# Editing a minibinder against Rho termination factor

The target, from the Rho termination factor of Desulfomonile tiedjei: MAGKKEQKEKKDRPLETWTVKELREEALKSGEIRGAHGMNKEELLSAVREIKGIPEPETKKSEGIRELKAKVQEMRSKRDQEREEGASRSRLNVLRKKIAKVKRQTRTS

The starting binder, 82 residues long: PSEREVARRIIRRLMRASPEELEDIMIEGVMEAENFPEVRSILIDYLDVAQDILEEEPPDRDLLMLVMEFLIRALRRWLRNQ

Co-folded model of the target and the binder:
């Protein structure tokens, strides 16, 4: 049986579950918000709530969120550094192969 | 279903999920927890982090797995305190 995702439409989901892209689109529809493309989710949520006349909830961040965000940032930085080092090593390997080829050609000639 | 039962259901889904299923499970969980503000708040906070990671192309699976781990831990901690 073919399944349907009944929860794909924005209007049927709480604003807090909307993606940044969905929130940005909603904010841009008003024409009154500048810099929506540079806003993060919290900023877009606040802007869309204001447009729709929805009050801001008074909620504190859940326990563990700061630790998670710090770990995400740490893992991203390590990943990006390793990718940069790998790219540099790949360029060096290409150069080393070229040098080895030239040495073989002069030896055999 | 009680708030504790909703939390347990979400944990079970997360324990079986791939990283690609994380966002859908969390969105469904927020909707299931409409009347359960503490579980709902946990899901929303962690969903924000997951959605930030999902903006990458392709999303980093190791980062999504980290969110899954921390979310399960947060829900289990909440359950122990009830």
């Amino acid at each position: 049986m073919a399944g349907k995702k009944e929860q794909k439409e924005k209007k049927d989901r709480p604003l807090e579950t909307w993606t940044v892209k969905e929130l940005r689109e909603e904010a841009l529809k008003s024409g009154e918000i500048r810099g929506a493309h540079g806003m993060n989710k919290e900023e877009l949520l606040s802007a869309v709530r204001e447009i729709k006349g929805i009050p801001e909830p008074e909620t504190k961040k859940s326990e563990g969120i700061r630790e998670l965000k710090a770990k995400v940032q740490e893992m991203r930085s390590k990943r990006d550094q390793e990718r940069e080092e790998g790219a540099s090593r790949s360029r060096l390997n290409v150069l080393r192969k070229k040098i080895a080829k030239v040495k073989r050609q002069t030896r055999t000639s | 279903p009680s708030e504790r039962e909703v939390a347990r259901r979400i944990i079970r889904r997360l324990m079986r999920a791939s990283p690609e299923e994380l966002e859908d499970i969390m969105i469904e969980g927020v909707m299931e927890a409409e009347n359960f503000p503490e579980v709902r708040s946990i899901l929303i906070d962690y969903l924000d982090v997951a959605q930030d990671i999902l903006e990458e192309e392709p999303p980093d699976r190791d980062l999504l797995m980290l969110v899954m781990e921390f979310l399960i831990r947060a829900l289990r901690r909440w359950l122990r305190n009830q």

The site has a polar stretch around target E16, T17 and T19, with K41 nearby, and a helix that presents nonpolar I65, L68, V72 and M75 followed by basic R76 and R79. Binder helix 3 spans both regions, with helix 2 beside the first and helix 4 along the second. The structures and outcomes here are all predictions, with no experimental measurement behind them.

## Design 1: S41G, F70H, R77K

With S41G, F70H and R77K, the binder ranks better than the start. H70 keeps the phenylalanine's contact with target L68 and gives up the one with E67; a smaller, more polar ring may suit this border between nonpolar and charged surface. K77 preserves the salt bridge to target E63, and G41 only grazes target S62. No edit can be credited alone, and all three carry forward.

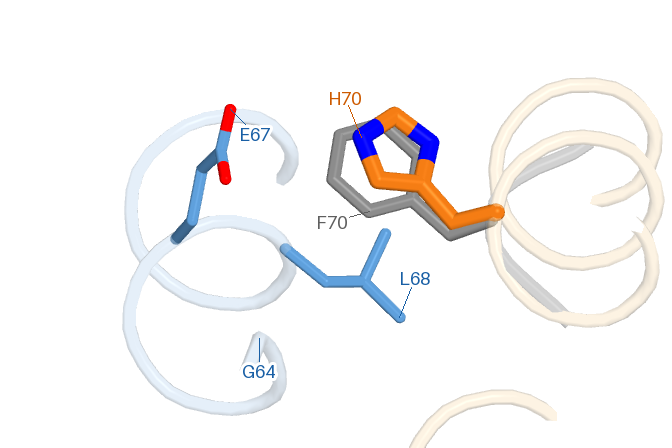
F70H beside target G64, E67 and L68, with the old side chain gray, the new one orange and the target's residues blue. Here and below, any dashes link polar atoms that lie close in one sampled model; the text goes by what most predictions agree on, which may be fewer bonds.

## Design 2: M31N, G41S, E56A

M31N, G41S and E56A give much lower predicted affinity than design 1. Binder M31 lies against target K8 and P14, which the shorter asparagine hardly reaches. A56 loses the salt bridges to target R76 and R79, and a new one from binder D62 to target R79 apparently does not compensate. The restored S41 makes only glancing contact.

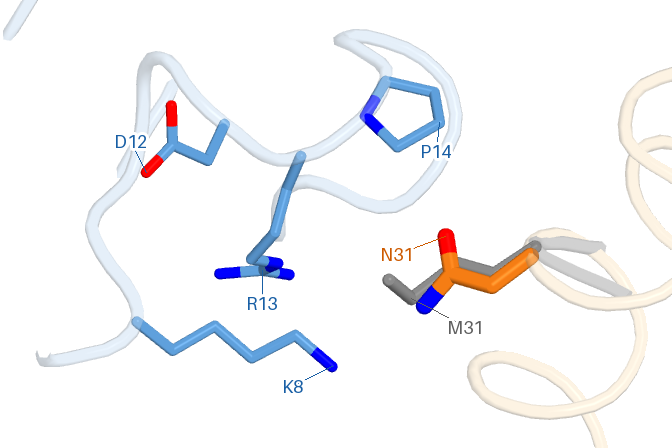
M31N with target K8, D12, R13 and P14.

## Design 3: V30I, I44E, V49E, D52Y

The combination of V30I, I44E, V49E and D52Y ranks worse than design 1. I30 still meets target T17, but E44 sets an acid beside target E16, and E49 puts another against target L68, K69 and V72, a largely nonpolar surface. Y52 touches target R76 without the aspartate's salt bridge. Repulsion, partly buried charge and the lost pairing could each contribute.

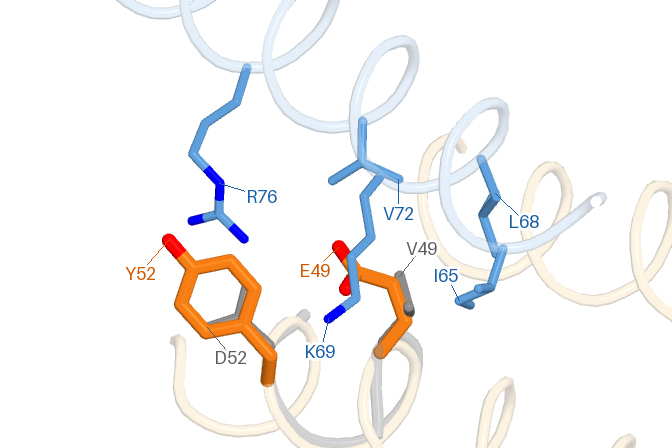
V49E and D52Y among target I65, L68, K69, V72 and R76.

## Design 4: I44Y, Q51K, I53R

Together, I44Y, Q51K and I53R are computed to be strongly unfavorable against design 1. The variant cannot be placed reliably, so only the old contacts guide us. Binder I44 rests against target E16, Q51 hydrogen-bonds to target K41 and the T17 backbone, and binder I53 sits near target V72 and R76. The new positive charges may be unwelcome so close to basic side chains.

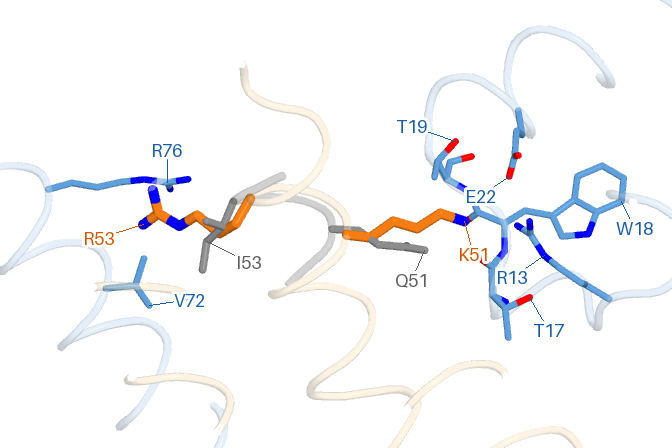
Q51K and I53R laid onto the earlier design's pose, near target T17, T19, V72 and R76.

## Design 5: E28Q, R40Y, Y46F, Q51W

Predicted affinity is far lower than design 1's after E28Q, R40Y, Y46F and Q51W. Q28 loses the salt bridge to target K8, and Y40 exchanges the one to target E16 for a hydrogen bond and packing. F46 keeps the tyrosine's contacts. W51 spreads over target T17, W18, T19 and K41 but lacks the glutamine's hydrogen bonds, suggesting that extra surface is a poor substitute for specific polar pairing.

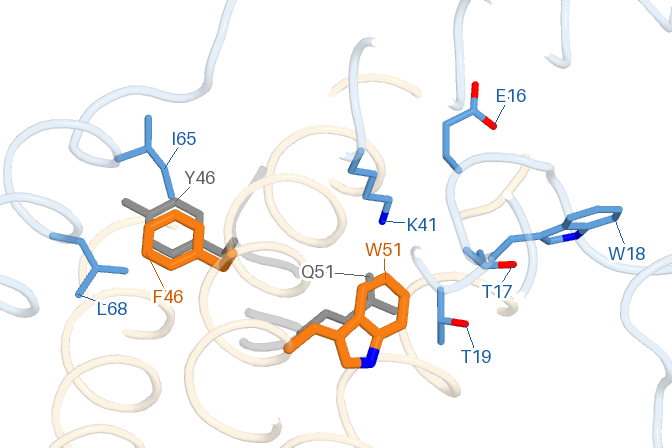
Q51W and Y46F with target T17, W18, T19, K41, I65 and L68.

## Design 6: V6F, M26L, L63E, L66E

V6F, M26L, L63E and L66E are computed to be favorable relative to design 1. Binder E63 still lies along target V72 and R76, and now forms salt bridges with R76 and R79. This is a plausible source of the gain, since glutamate offers both a short nonpolar stem and a charged tip. Binder E66 keeps target K71 and M75 while releasing L68 and V72. Binder F6 and L26 have no lasting target contact. All four edits are kept.

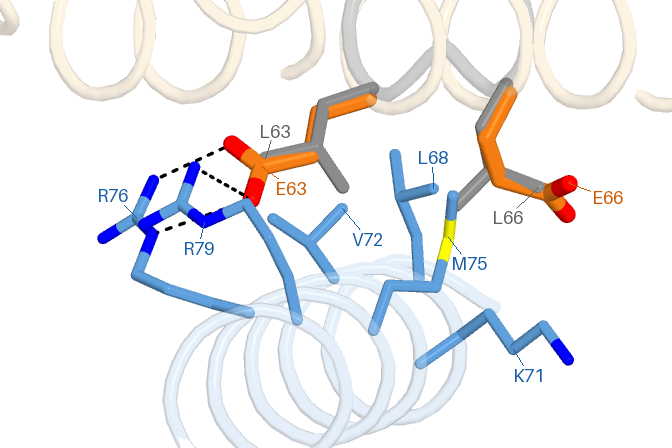
L63E and L66E along target L68, K71, V72, M75, R76 and R79.

## Design 7: E66L, H70F, K77E

With E66L, H70F and K77E, the binder ranks worse than design 6, the best design so far. The first two restore starting residues: L66 regains target L68 but loses M75, and F70 meets target E67, L68 and K71. Binder E77 loses the salt bridge to target E63, as expected when a base becomes an acid. That loss may matter, though the reversions could share the cost.

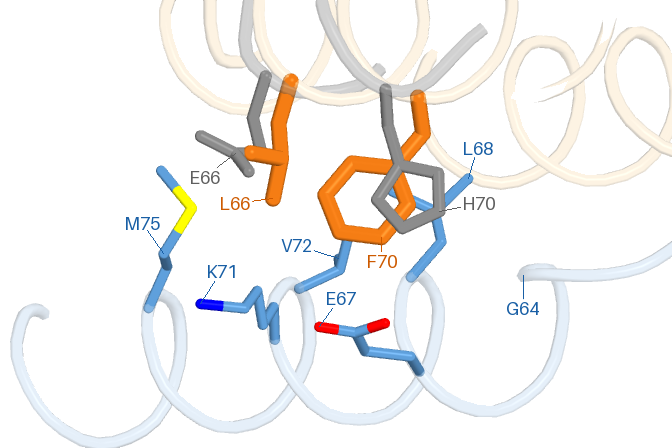
H70F and E66L beside target G64, E67, L68, K71 and M75.

## Design 8: V49H, I53T, E55R, H70A

V49H, I53T, E55R and H70A leave predicted affinity much lower than in design 6, with no dependable bound structure. Beforehand, binder V49, I53 and H70 together cover target I65, L68 and V72. Making the first two more polar and trimming the third probably spoils that cover. E55R also reverses a charge near target V20.

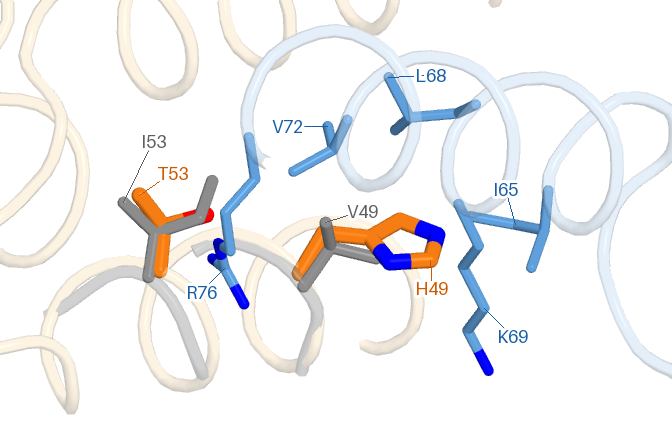
V49H and I53T overlaid on the earlier design's pose, with target I65, L68, K69, V72 and R76.

## Design 9: R40M, D48Q, I53Y

The design carrying R40M, D48Q and I53Y ranks far worse than design 6, and its position on the target is uncertain. The first two edits remove the charges that pair with target E16 and K41, respectively. The third puts a large ring where isoleucine meets target V72. Either lost attraction or crowding could be responsible.

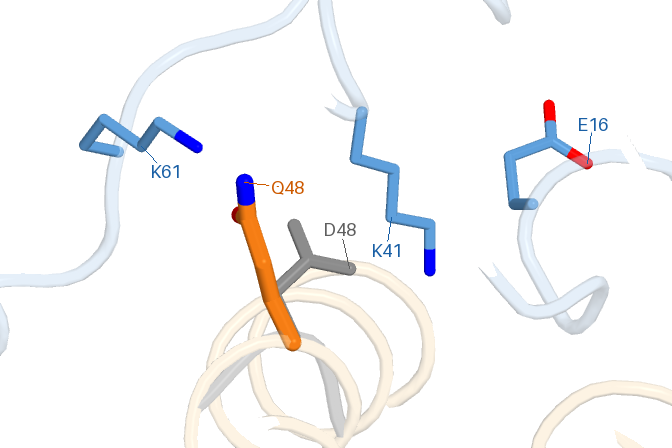
D48Q laid onto the earlier design's pose, with target E16, K41 and K61.

## Design 10: D48E, Q51R, N81Q

D48E, Q51R and N81Q are computed to be unfavorable compared with design 6. E48 swaps its salt bridge with target K41 for ones with K61 and K69, while approaching the target's acidic E42. R51 hydrogen-bonds to the backbone of target T17 and W18, but brings positive charge near target R13 and K41, a likely penalty. Binder position 81 has no persistent target contact either way.

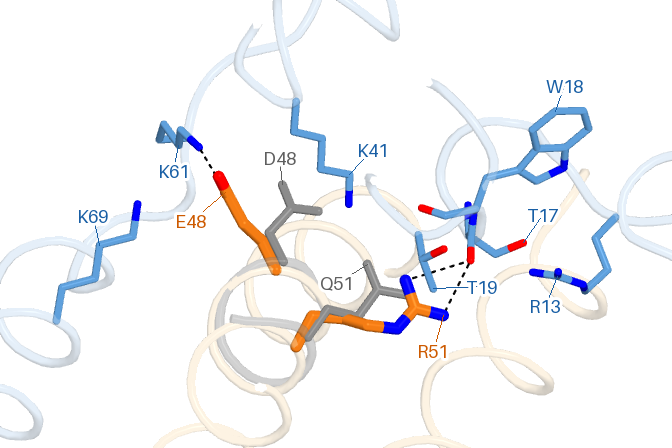
Q51R and D48E among target R13, T17, W18, K41, K61 and K69.

## Design 11: D48P, Q51R, E63N

After D48P, Q51R and E63N, predicted affinity is far lower than design 6's. P48 gives up the salt bridge to target K41, and proline may also distort helix 3. R51 again sits near like charges. Binder N63 touches target M75 but loses the salt bridges to R76 and R79. A new bridge between binder E66 and target K71 seems too little to offset all this.

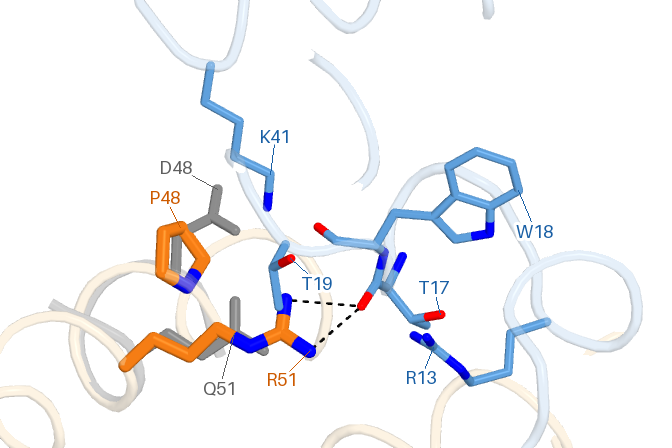
Q51R and D48P with target R13, T17, W18, T19 and K41, the old binder laid onto the new pose.

## Design 12: V30W, I53V, E57L, E63Y

Combining V30W, I53V, E57L and E63Y gives a design that ranks far worse than design 6. Its new contacts cannot be read with confidence. Binder Y63 lacks the charge that pairs with target R76 and R79, W30 may be too bulky against target T17, and V53 shortens the side chain that meets target V72. Binder E57 has no stable target contact to lose.

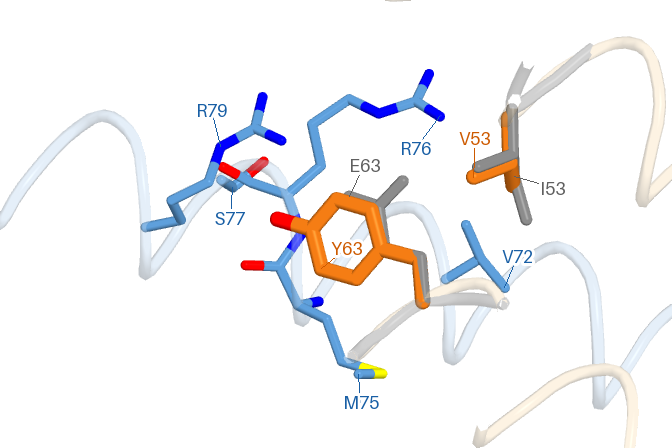
E63Y and I53V overlaid on the earlier design's pose, beside target V72, M75, R76 and R79.

## Design 13: D48E, E56D, L71A

D48E, E56D and L71A give higher predicted affinity than design 6. The longer E48 lies against target K41 and E42, hydrogen-bonds to the E42 backbone despite the nearby like charge, and forms a salt bridge with target K61. Binder D52 gains a hydrogen bond to the target K41 backbone, and binder E55 settles against target V20. D56 keeps target R76 but loses R79, while A71 has no lasting target contact.

The closer fit around target K41 may explain the gain, but D48E also appears in design 10, so its value may depend on the accompanying edits. All three edits carry forward.

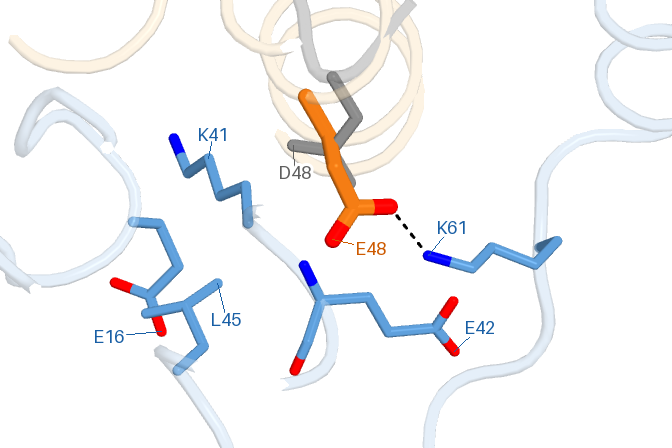
D48E with target E16, K41, E42, L45 and K61.

## Design 14: E23K, I44N, V49G

E23K, I44N and V49G are computed to be strongly unfavorable against design 13, now the best design so far. No trustworthy complex emerges. G49 removes the side chain that meets target L68 and K69 and may loosen helix 3, while N44 puts a polar group where isoleucine rests on target E16. Binder E23 only skims target T19, so contacts say little about that edit.

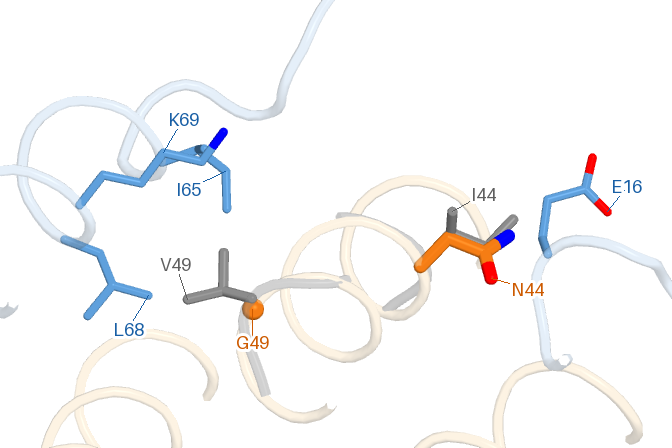
V49G and I44N laid onto the earlier design's pose, with target E16, I65, L68 and K69.

## Design 15: E55W, H70W, K77Y

With E55W, H70W and K77Y, the binder ranks far worse than design 13 and has no well-defined placement. The aromatics cannot reproduce the salt bridges from binder E55 to target R24 or from binder K77 to target E63. Tryptophan may also be too large for the place H70 occupies against target L68.

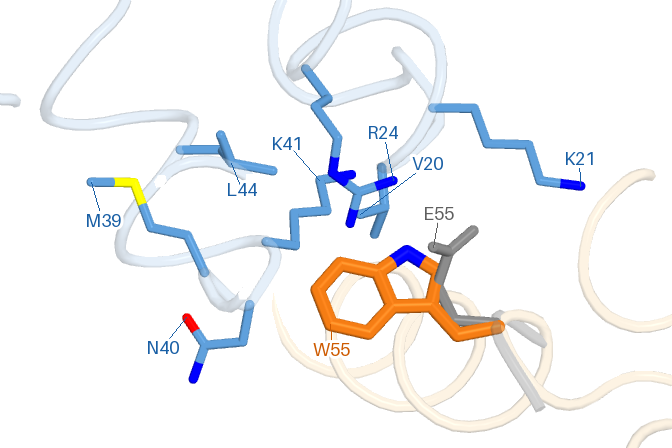
E55W overlaid on the earlier design's pose, near target V20, K21, R24 and K41.

## Design 16: Y46I, L47N, E48T, D60E

Y46I, L47N, E48T and D60E bring much lower predicted affinity than design 13, and the bound arrangement is unresolved. The first three alter consecutive helix 3 residues that touch target I65 and L68, T17, and K41, E42 and K61, respectively, so they probably disturb both regions of the site. D60E keeps the charge that pairs with target R79 but changes its reach.

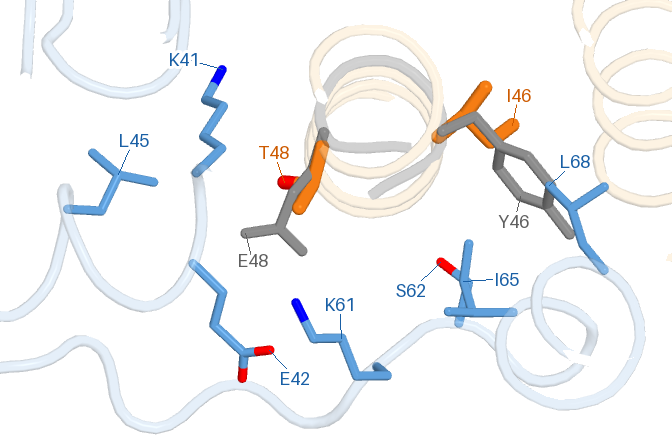
E48T and Y46I laid onto the earlier design's pose, with target K41, E42, K61, I65 and L68.

## Design 17: D45E, D52Q, E63W

The set D45E, D52Q and E63W is computed to be strongly unfavorable relative to design 13, without a reliable model of the complex. Binder D45 hydrogen-bonds to both the side chain and backbone of target S62, a geometry that an extra methylene could upset. Q52 may disturb the bond to the target K41 backbone, and W63 cannot form salt bridges with target R76 and R79.

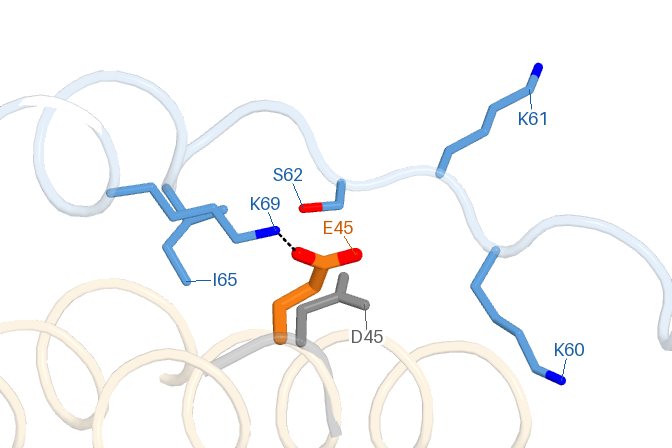
D45E beside target K60, K61, S62, I65 and K69.

## The resulting binder and what the target wants

Design 13 is the best overall: PSEREFARRIIRRLMRASPEELEDILIEGVMEAENFPEVRGILIDYLEVAQDILEDEPPDRDELMEVMEHAIRALRKWLRNQ

It carries V6F, M26L, S41G, D48E, E56D, L63E, L66E, F70H, L71A and R77K, ranks far better than the start, and has a confidently predicted interface.

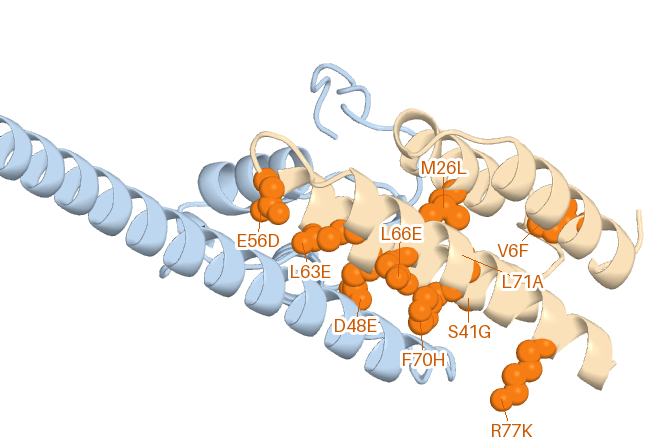
The whole final complex, with the target pale blue, the binder pale orange and side chains that differ from the start as orange spheres.

Because every design changes several residues, preferences at single positions remain inferences. The predictions favor a nonpolar center, with binder Y46, V49 and V67 around target L68 and histidine at binder position 70 alongside. Binder I27, V30 and L47 cover target T17, and binder I44 meets target E16. Helix 3 also supplies the hydrogen bonds, through D45 to target S62, a neutral Q51 to target T17 and K41, and acids at binder 48 and 52 to the target backbone at E42 and K41.

Around these, the predictions favor complementary charge: binder E55 for target R24, acids at binder 56, 60 and 63 for target R76 and R79, and a base at binder 77 for target E63. They disfavor designs that remove these charges, put a base or a bulky ring at binder 51, or replace the branched nonpolar side chains at binder 44 and 49 with polar groups, rings or glycine.